The starting design is a minibinder of 68 residues, modelled with two helices lying against its target, the ribosomal subunit interface protein from Actinomycetota (the sequence used may be one domain of it). The binder is rich in acidic residues, and the face of the target that it covers is rich in basic ones.

Target sequence: MEVRVHARHVAVPPELRAMAEQKLEAIARLLPPDATADVEFSEERNPRIAASHIAEITIIVRGKVIRARAAESEFRDAMIHAVRNVRQEASDLHHRRRAHPHRGLKTA

Starting binder sequence: SSSEEERDDRILDRLDPILDALLDAMEEVIESGRKGEARRRILDELDSAYDAADKIYERFRRYREAKA

Predicted structure:
Amino acid sequence: MEVRVHARHVAVPPELRAMAEQKLEAIARLLPPDATADVEFSEERNPRIAASHIAEITIIVRGKVIRARAAESEFRDAMIHAVRNVRQEASDLHHRRRAHPHRGLKTA
Amino acid sequence: SSSEEERDDRILDRLDPILDALLDAMEEVIESGRKGEARRRILDELDSAYDAADKIYERFRRYREAKA
């Protein structure tokens, strides 16, 4: 799975970028091999909103879109939240494929 | 053979819920509202466990690949 990480007008530490890539690669095993992932880090500009650090994950797989957006007080928390949500959707898709006897879509 | 491949798939499928449970635990820590260094350490340890489980998954996947 191709994973791209972007930052919109914010600085993203290399450790956070690597963490996002690693966690999405762990999800890739639940998806068809032609899936692509995009991670975007951004900042809520409204100063009244305390959860100002945004992570949005978009996974495109065979005409379907798996998307999760999370806002937290720091980017690591937002990224973990978004990863958990997209992993839940990827796991649901994987289990539905097994319920409809498909040959292994994941390579391992 | 097809039977060996199915068993290998089941082994890998058992490791995936472990990764899922560790992410769930990390989210629970985040949602708990706890603050400070203790929170950070717990989250770091859970993330380390996630990384270790992921490495185990990768090692088995590569081992399975080498059997071919």
């Amino acid at each position: 799975m191709e994973v791209r990480v972007h930052a919109r007008h914010v600085a993203v530490p290399p450790e956070l970028r690597a963490m996002a890539e690693q966690k999405l690669e762990a999800i890739a095993r639940l998806l068809p091999p032609d899936a692509t992932a995009d991670v975007e880090f951004s900042e809520e500009r409204n100063p009244r909103i305390a959860a100002s650090h945004i992570a949005e994950i978009t996974i495109i797989v065979r005409g379907k879109v798996i998307r999760a957006r999370a806002a937290e007080s720091e980017f690591r928390d937002a990224m973990i939240h978004a990863v958990r949500n997209v992993r839940q959707e990827a796991s649901d898709l994987h289990h539905r494929r097994r319920a409809h006897p498909h040959r292994g879509l994941k390579t391992a | 053979s097809s039977s060996e491949e199915e068993r290998d798939d089941r082994i890998l499928d058992r490791l995936d819920p472990i990764l899922d449970a560790l992410l769930d635990a990390m989210e629970e820590v985040i949602e708990s509202g706890r603050k400070g260094e203790a929170r950070r350490r717990i989250l770091d340890e859970l993330d380390s466990a996630y990384d270790a489980a992921d490495k185990i998954y990768e090692r088995f996947r590569r081992y399975r690949e080498a059997k071919a």

The binder's first helix runs along the target's helical stretch from R76 to R98. D13 forms a salt bridge with the target's R98, D16 and D20 with R87, and D24 with R84. Between these charges, L19 and L23 rest on the arginines, L23 also touches V83, M26 sits on I80, and I30 covers I80, D77 and E72. E27 and E31 lie near H81. The second helix faces two patches. R39 pairs with the target's acidic E74 and D77, and D44 and D47 with R76; farther along, D47 and D51 reach K23, Y50 covers K23 and A26, and D54, Y57 and E58 gather around R29. Both the structures and the verdicts on binding below come from computation; nothing here has been measured.

The first round makes two replacements, D20->Y/Y50->D. In the starting design, D20 pairs with and lies against the target's R87, while Y50 covers K23 and A26. The double variant is expected to be a weaker binder, so the starting design remains the baseline. The model does not settle on a reliable placement, so the new contacts can't be read. The likely problem is that an acid has been lost opposite an arginine and an aromatic surface lost over K23 and A26, but the round does not say which matters more.

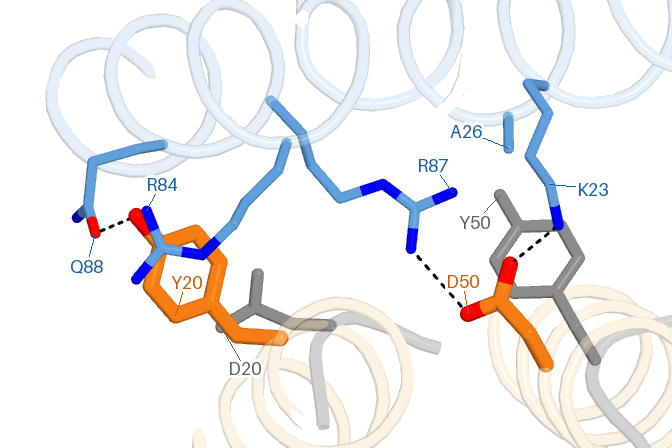
Close-up of D20->Y/Y50->D, with the old side chains in gray, the new ones in orange and the target's residues, including K23, A26 and R87, in blue. Here and below, any dashes link polar atoms that lie close in one sampled model; the text counts only contacts that most of the models share.

Next comes E27->A/E31->D. E27 hydrogen-bonds to the target's H81 and lies against H81 and R84; E31 only grazes H81. This pair is predicted to be helpful, and both replacements are carried forward into a new baseline. A27 keeps a light contact with R84, and D31 now hydrogen-bonds to H81, although it also sits near the like-charged E72. The contacts do not fully explain the gain, since one hydrogen bond to H81 has in effect been exchanged for another.

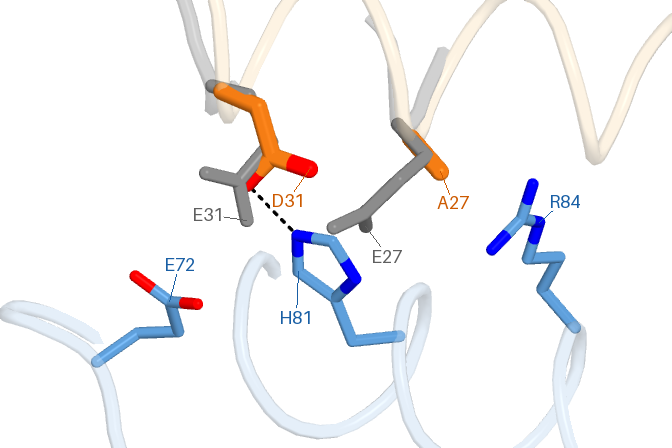
Close-up of E27->A/E31->D beside the target's E72, H81 and R84.

The following round tries D31->T/D44->S. D31 is the residue just described, bonded to H81 and close to E72; D44, on the second helix, forms a salt bridge with the target's R76. The variant ranks lower in the predictions, and the baseline stays. T31 and S44 each make only slight contact with their old partners, while K35 picks up a hydrogen bond to S73. Serine has no charge to offer R76, which is a plausible cause, but the two replacements are not separated here.

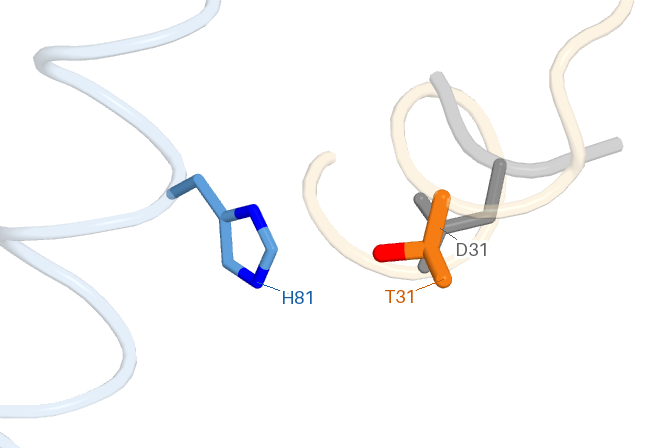
Close-up of D31->T beside the target's H81.

R40->G is made alone. R40 sits on the second helix and has no steady contact with the target. The replacement is predicted to be harmless, neither better nor worse, and it is not adopted. G40 touches nothing on the target either; elsewhere D54 comes to rest on A26 and D20 no longer lies against R87. A side chain that does not meet the target probably has little binding to lose.

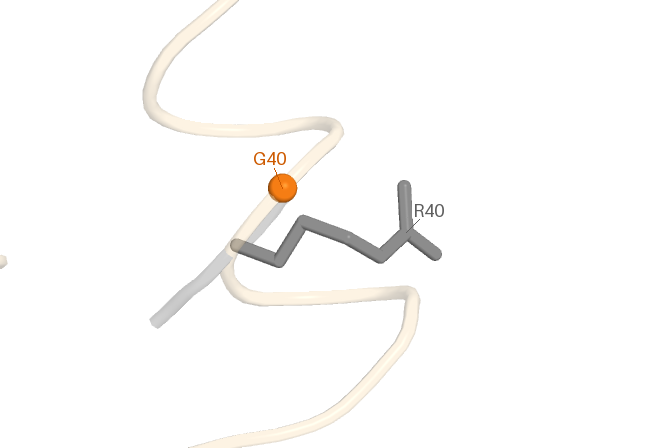
Close-up of R40->G, where no target residue is close enough to be drawn.

D16->N/D31->Q changes two acids on the first helix. In the baseline, D16 forms a salt bridge with the target's R29, and its backbone hydrogen-bonds to R87; D31 bonds to H81 near E72. Predicted binding is essentially unchanged, so the baseline holds. N16 gives up the salt bridge but hydrogen-bonds to R87, and Q31 keeps the bond to H81 while also lying against it. Both new side chains are polar and can still form hydrogen bonds, which may be why the lost charges cost so little.

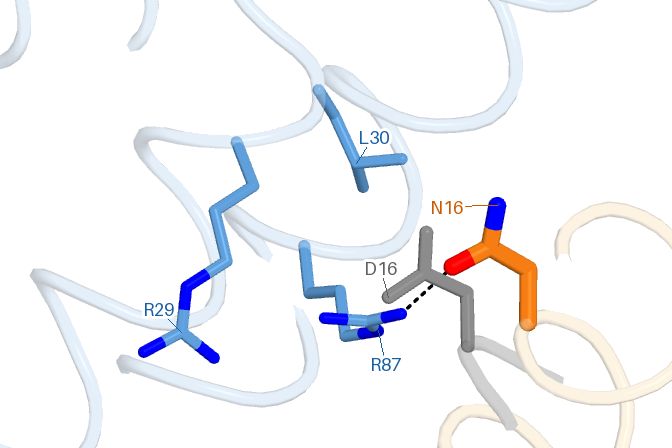
Close-up of D16->N beside the target's R29, L30 and R87.

D16->N returns in S2->E/D16->N/L23->A. S2 has no steady contact with the target, D16 is placed as before, and L23 rests on V83, R84 and R87. The triple variant is expected to hurt binding, and the baseline is kept. E2 still meets nothing, N16 has only fleeting contact with L30, R87 and S91, and A23 reaches only R84. D31 also loses its bond to H81, while Y50 gains one to R87. The smaller alanine leaves much of L23's greasy contact unfilled, which makes it the likeliest culprit, though it was not tested alone.

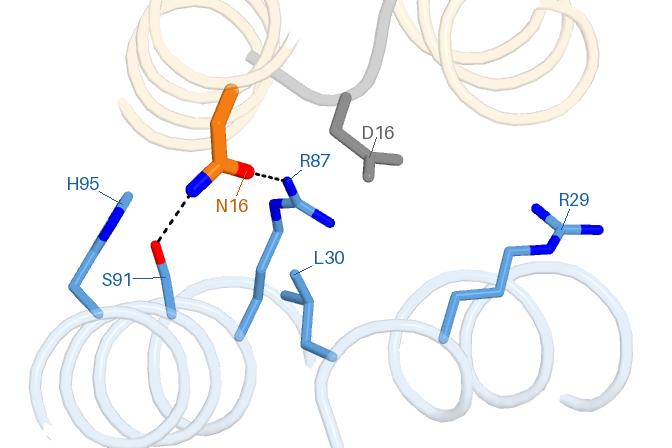
Close-up of D16->N beside the target's R29, L30, R87, S91 and H95.

D47->E lengthens an acid on the second helix. D47 lies against the target's M19 and forms salt bridges with K23 and R76. The replacement ranks level with the baseline, which does not change. E47 holds on to K23 but loses R76 and M19, while the neighboring D51 gains a salt bridge with K23. The acid near K23 is preserved, and that may be what keeps the balance.

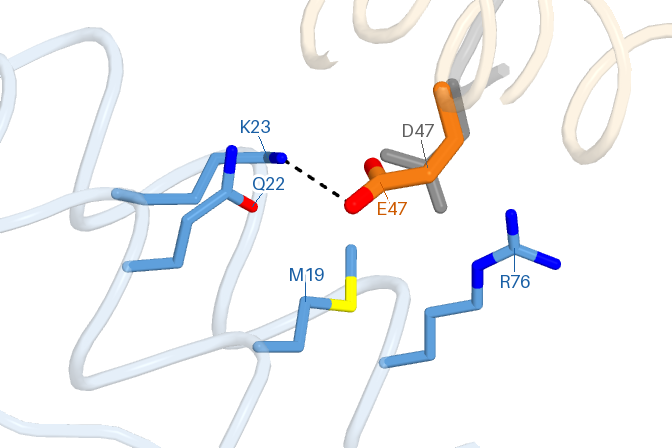
Close-up of D47->E beside the target's M19, Q22, K23 and R76.

I30->V/L43->E touches both helices. I30 packs against the target's D77, I80 and H81; L43 only skims R76 and D77. Together the replacements are predicted to be harmful, and neither is kept. V30 still covers D77 and H81 and adds E72, while E43 forms a salt bridge with R76 but also sits close to the like-charged D77. D16 loses its contacts with R29 and R87. The repulsion between E43 and D77 may undercut what E43 gains at R76, though the pair can't be divided on this evidence.

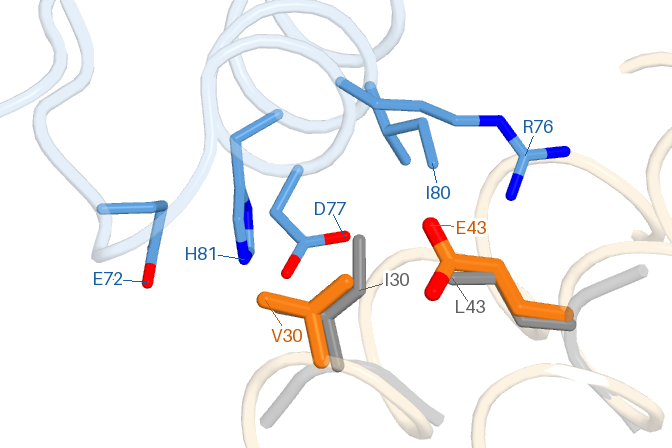
Close-up of I30->V/L43->E beside the target's E72, R76, D77, I80 and H81.

D20->E/I30->L/L43->F makes three replacements at once. D20 pairs with and lies against R87, I30 covers D77, I80 and H81, and L43 has its light contact with R76 and D77. This variant is expected to be a much weaker binder, and the baseline stands. No trustworthy placement emerges, so there are no new contacts to describe. All three side chains keep their general character but change size or shape; a poorer fit is possible, but nothing here shows which one is to blame.

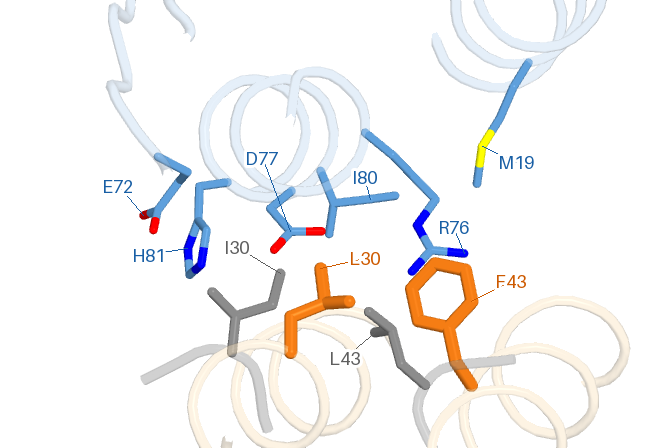
Close-up of I30->L/L43->F beside the target's M19, E72, R76, D77, I80 and H81.

D24->P falls in the middle of the first helix, where D24 forms a salt bridge with the target's R84. It ranks lower in the predictions, and D24 stays. P24 still lies against R84, but without a charge, and D16 loses its contacts with both R29 and R87. Proline fits poorly inside a helix, so a disturbed helix is the likely cause.

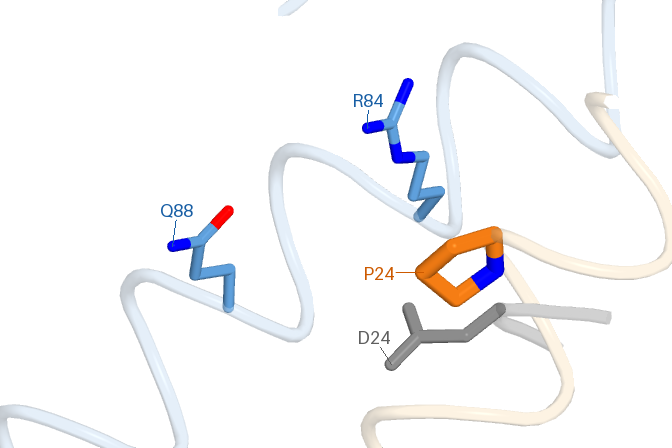
Close-up of D24->P beside the target's R84 and Q88.

D16->N/P17->D/I30->V combines two replacements already seen with a new one. D16 has its salt bridge with R29 and backbone bond to R87, P17 does not meet the target, and I30 covers D77, I80 and H81. The trio is expected to help, and all three replacements enter the new baseline. N16 loses the salt bridge but hydrogen-bonds to R87 through both side chain and backbone and rests on L30; D17 still touches nothing on the target, and V30 covers the same three residues as I30. Removing a proline from within a helix may steady the binder itself, but P17->D was not tested alone, so the credit stays shared.

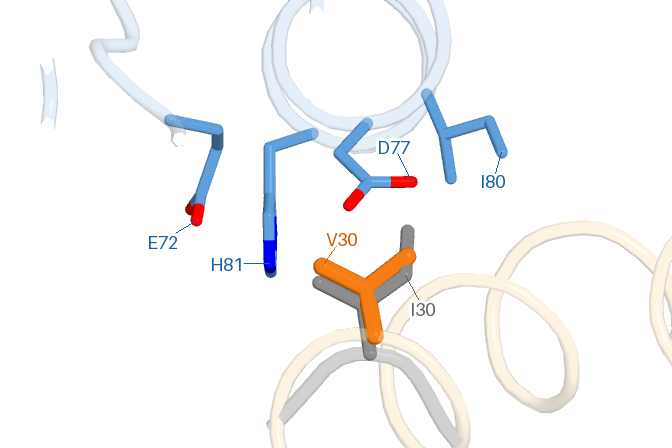
Close-up of I30->V beside the target's E72, D77, I80 and H81.

D31->F puts an aromatic ring where D31 hydrogen-bonds to the target's H81 and sits near E72. Predicted binding holds steady, and D31 is retained. F31 lies against H81 instead of bonding to it, and V30 shifts its contact from H81 to E72. One kind of contact with H81 seems to stand in for the other.

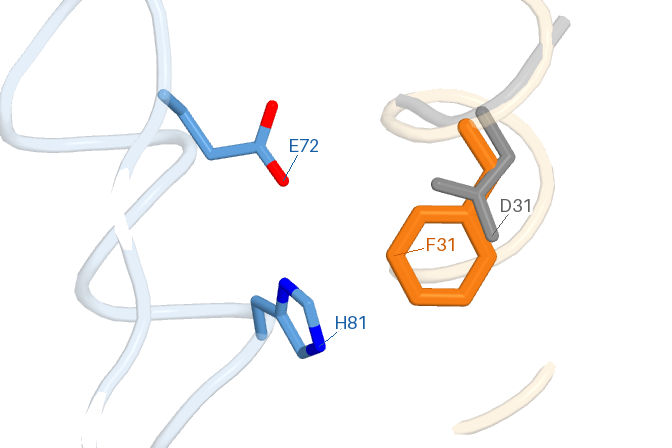
Close-up of D31->F beside the target's E72 and H81.

R39->K exchanges one basic residue for another. In the baseline, R39 forms a salt bridge with the target's D77. The replacement is predicted to be helpful, and K39 joins the baseline. It forms salt bridges with both E74 and D77. Engaging two acids instead of one is a reasonable explanation, although R39 also reached both in the starting model.

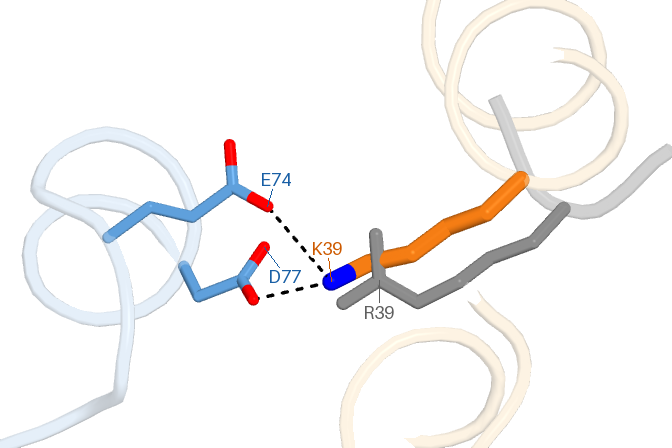
Close-up of R39->K beside the target's E74 and D77.

M26->V/D31->S/E58->D spreads three replacements over the two helices. M26 sits on the target's I80, D31 bonds to H81, and E58 forms a salt bridge with R29. The variant ranks far lower, and none of the three is adopted. The model gives no dependable placement, so the new contacts remain unknown. Valine offers less surface than methionine to I80, which may contribute, but the round can't assign the loss to any one position.

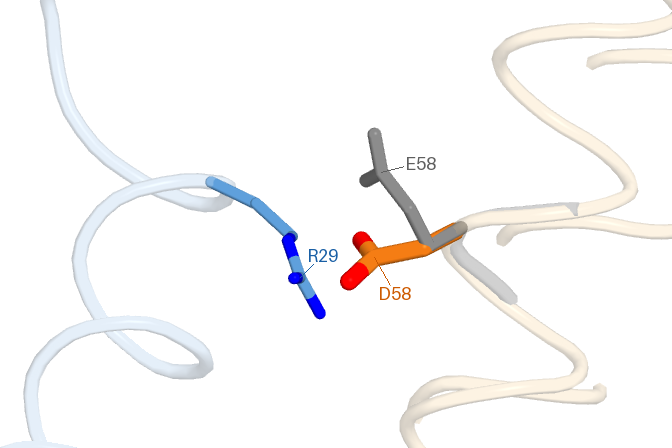
Close-up of E58->D beside the target's R29, with the variant laid onto the earlier design's pose.

A27->I enlarges a side chain that has only light contact with the target's I80, H81 and R84. It is predicted to make no real difference, and A27 stays. I27 lies firmly against all three residues, while V30 loses its contact with H81. The added greasy surface may be offset by that loss.

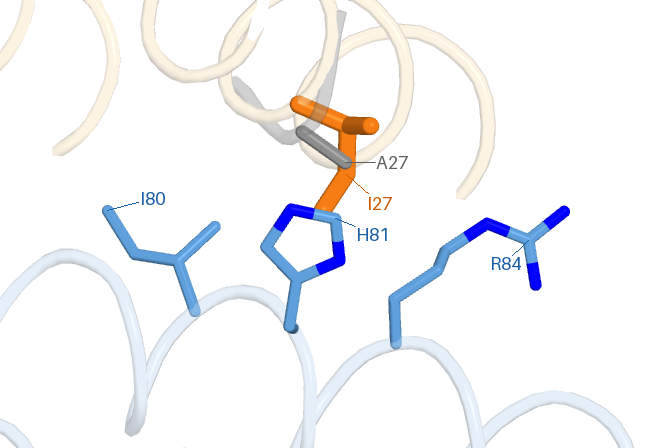
Close-up of A27->I beside the target's I80, H81 and R84.

D24->A removes the acid that forms a salt bridge with the target's R84, this time without introducing a proline. The result is predicted to be neutral, and D24 is kept. A24 only brushes R84. This salt bridge therefore seems to add little by itself, which fits the view that the trouble with P24 lay in the helix and not in the missing charge.

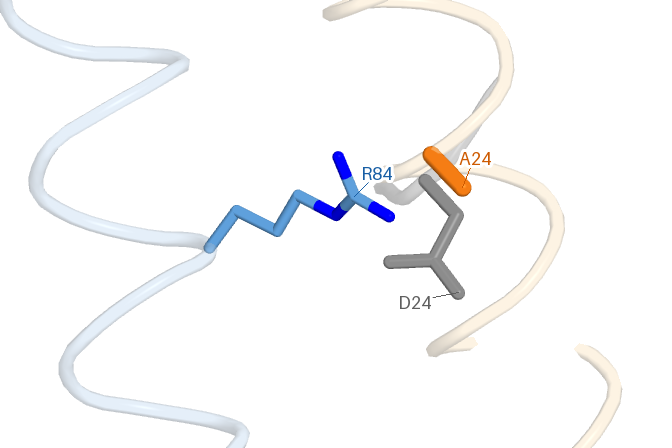
Close-up of D24->A beside the target's R84.

D51->N/E58->D alters two acids on the second helix. D51 hydrogen-bonds to the target's Q22 and forms a salt bridge with K23; E58 forms one with R29. The pair is expected to be a stronger binder, and both replacements become part of the baseline. N51 keeps a hydrogen bond to K23 but no salt bridge, and D58 both lies against R29 and pairs with it, while D54 comes to rest on A26. The closer hold on R29 may help, but the two replacements arrive together and can't be credited separately.

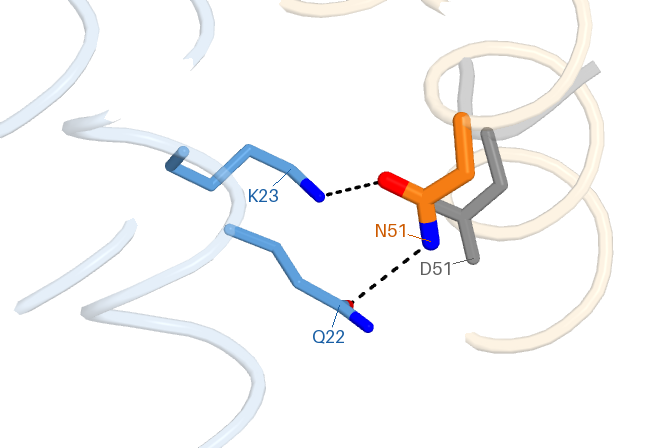
Close-up of D51->N beside the target's Q22 and K23.

L19->W/Y57->D changes one residue on each helix. L19 rests on the target's R87, and Y57 lies over R29. Together they are expected to hurt badly, and the baseline is unchanged. W19 makes only weak contact with A26, R29 and R87, D57 forms a salt bridge with R29, and N51 loses its bond to K23. Tryptophan is much bulkier than leucine and may not fit here, but the loss of Y57's aromatic surface could matter as well.

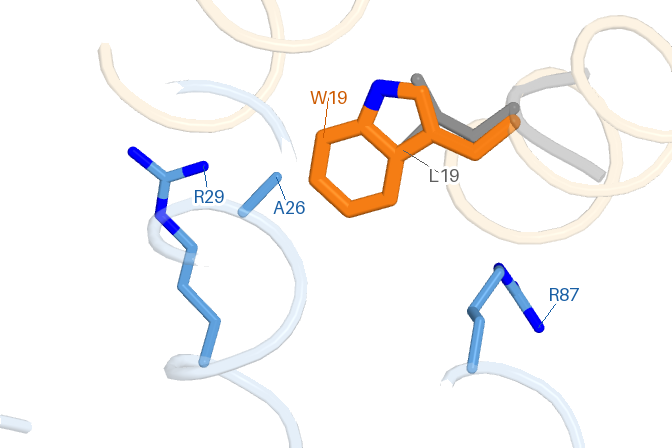
Close-up of L19->W beside the target's A26, R29 and R87.

The best design overall is therefore the baseline that came out of D51->N/E58->D. It differs from the start by D16->N, P17->D, E27->A, I30->V, E31->D, R39->K, D51->N and E58->D, and it ranks far higher than the starting design in the predictions.

Final binder sequence: SSSEEERDDRILDRLNDILDALLDAMAEVVDSGRKGEAKRRILDELDSAYNAADKIYDRFRRYREAKA

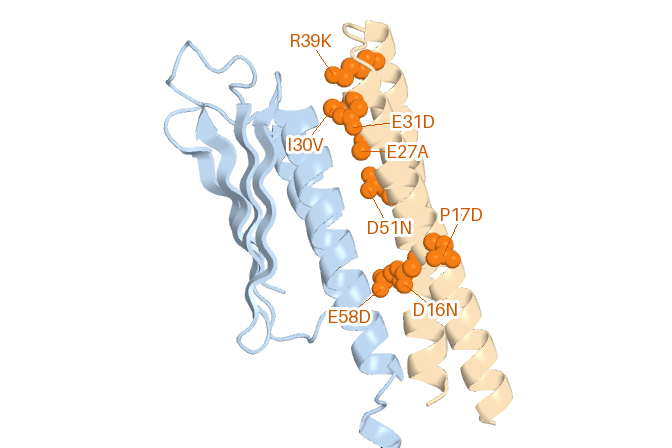
The whole final complex, with the target in pale blue, the binder in pale orange and the side chains that differ from the start shown as orange spheres.

What this target wants, as far as the predictions go, is a binder with acids facing its basic residues and greasy side chains filling the spaces between them. On the first helix, D9 and D13 pair with R98 in the final model, and D20 with R87. Both variants that changed D20 fared worse, though always with other replacements alongside. Position 16 needs no charge: asparagine serves, probably through its hydrogen bonds to R87. The acid at position 24 is dispensable, but proline there is best avoided.

The greasy positions favor side chains of moderate size. L19 and L23 rest on the arginines, and the predictions are against tryptophan at the first and alanine at the second, with the caveat that each was tested in company. M26 covers I80 and is best left alone. Valine works at position 30. Position 31, near H81, is forgiving: aspartate, glutamine and phenylalanine come out about equal. Position 27 takes alanine or isoleucine.

On the second helix, the predictions favor lysine at position 39, facing E74 and D77, and an acid at position 44 for R76. Position 43 is better kept as leucine than given an acid near D77. An acid of either length suits position 47, close to K23, and Y50 is worth keeping over K23 and A26. Around R29, D54, Y57 and D58 combine charge with aromatic surface, and the predictions favor keeping that mixture. The broad cautions are to avoid acids beside E72, E74 and D77 unless something else pays for them, and to avoid trading a well-seated greasy or aromatic residue for one of very different size or character.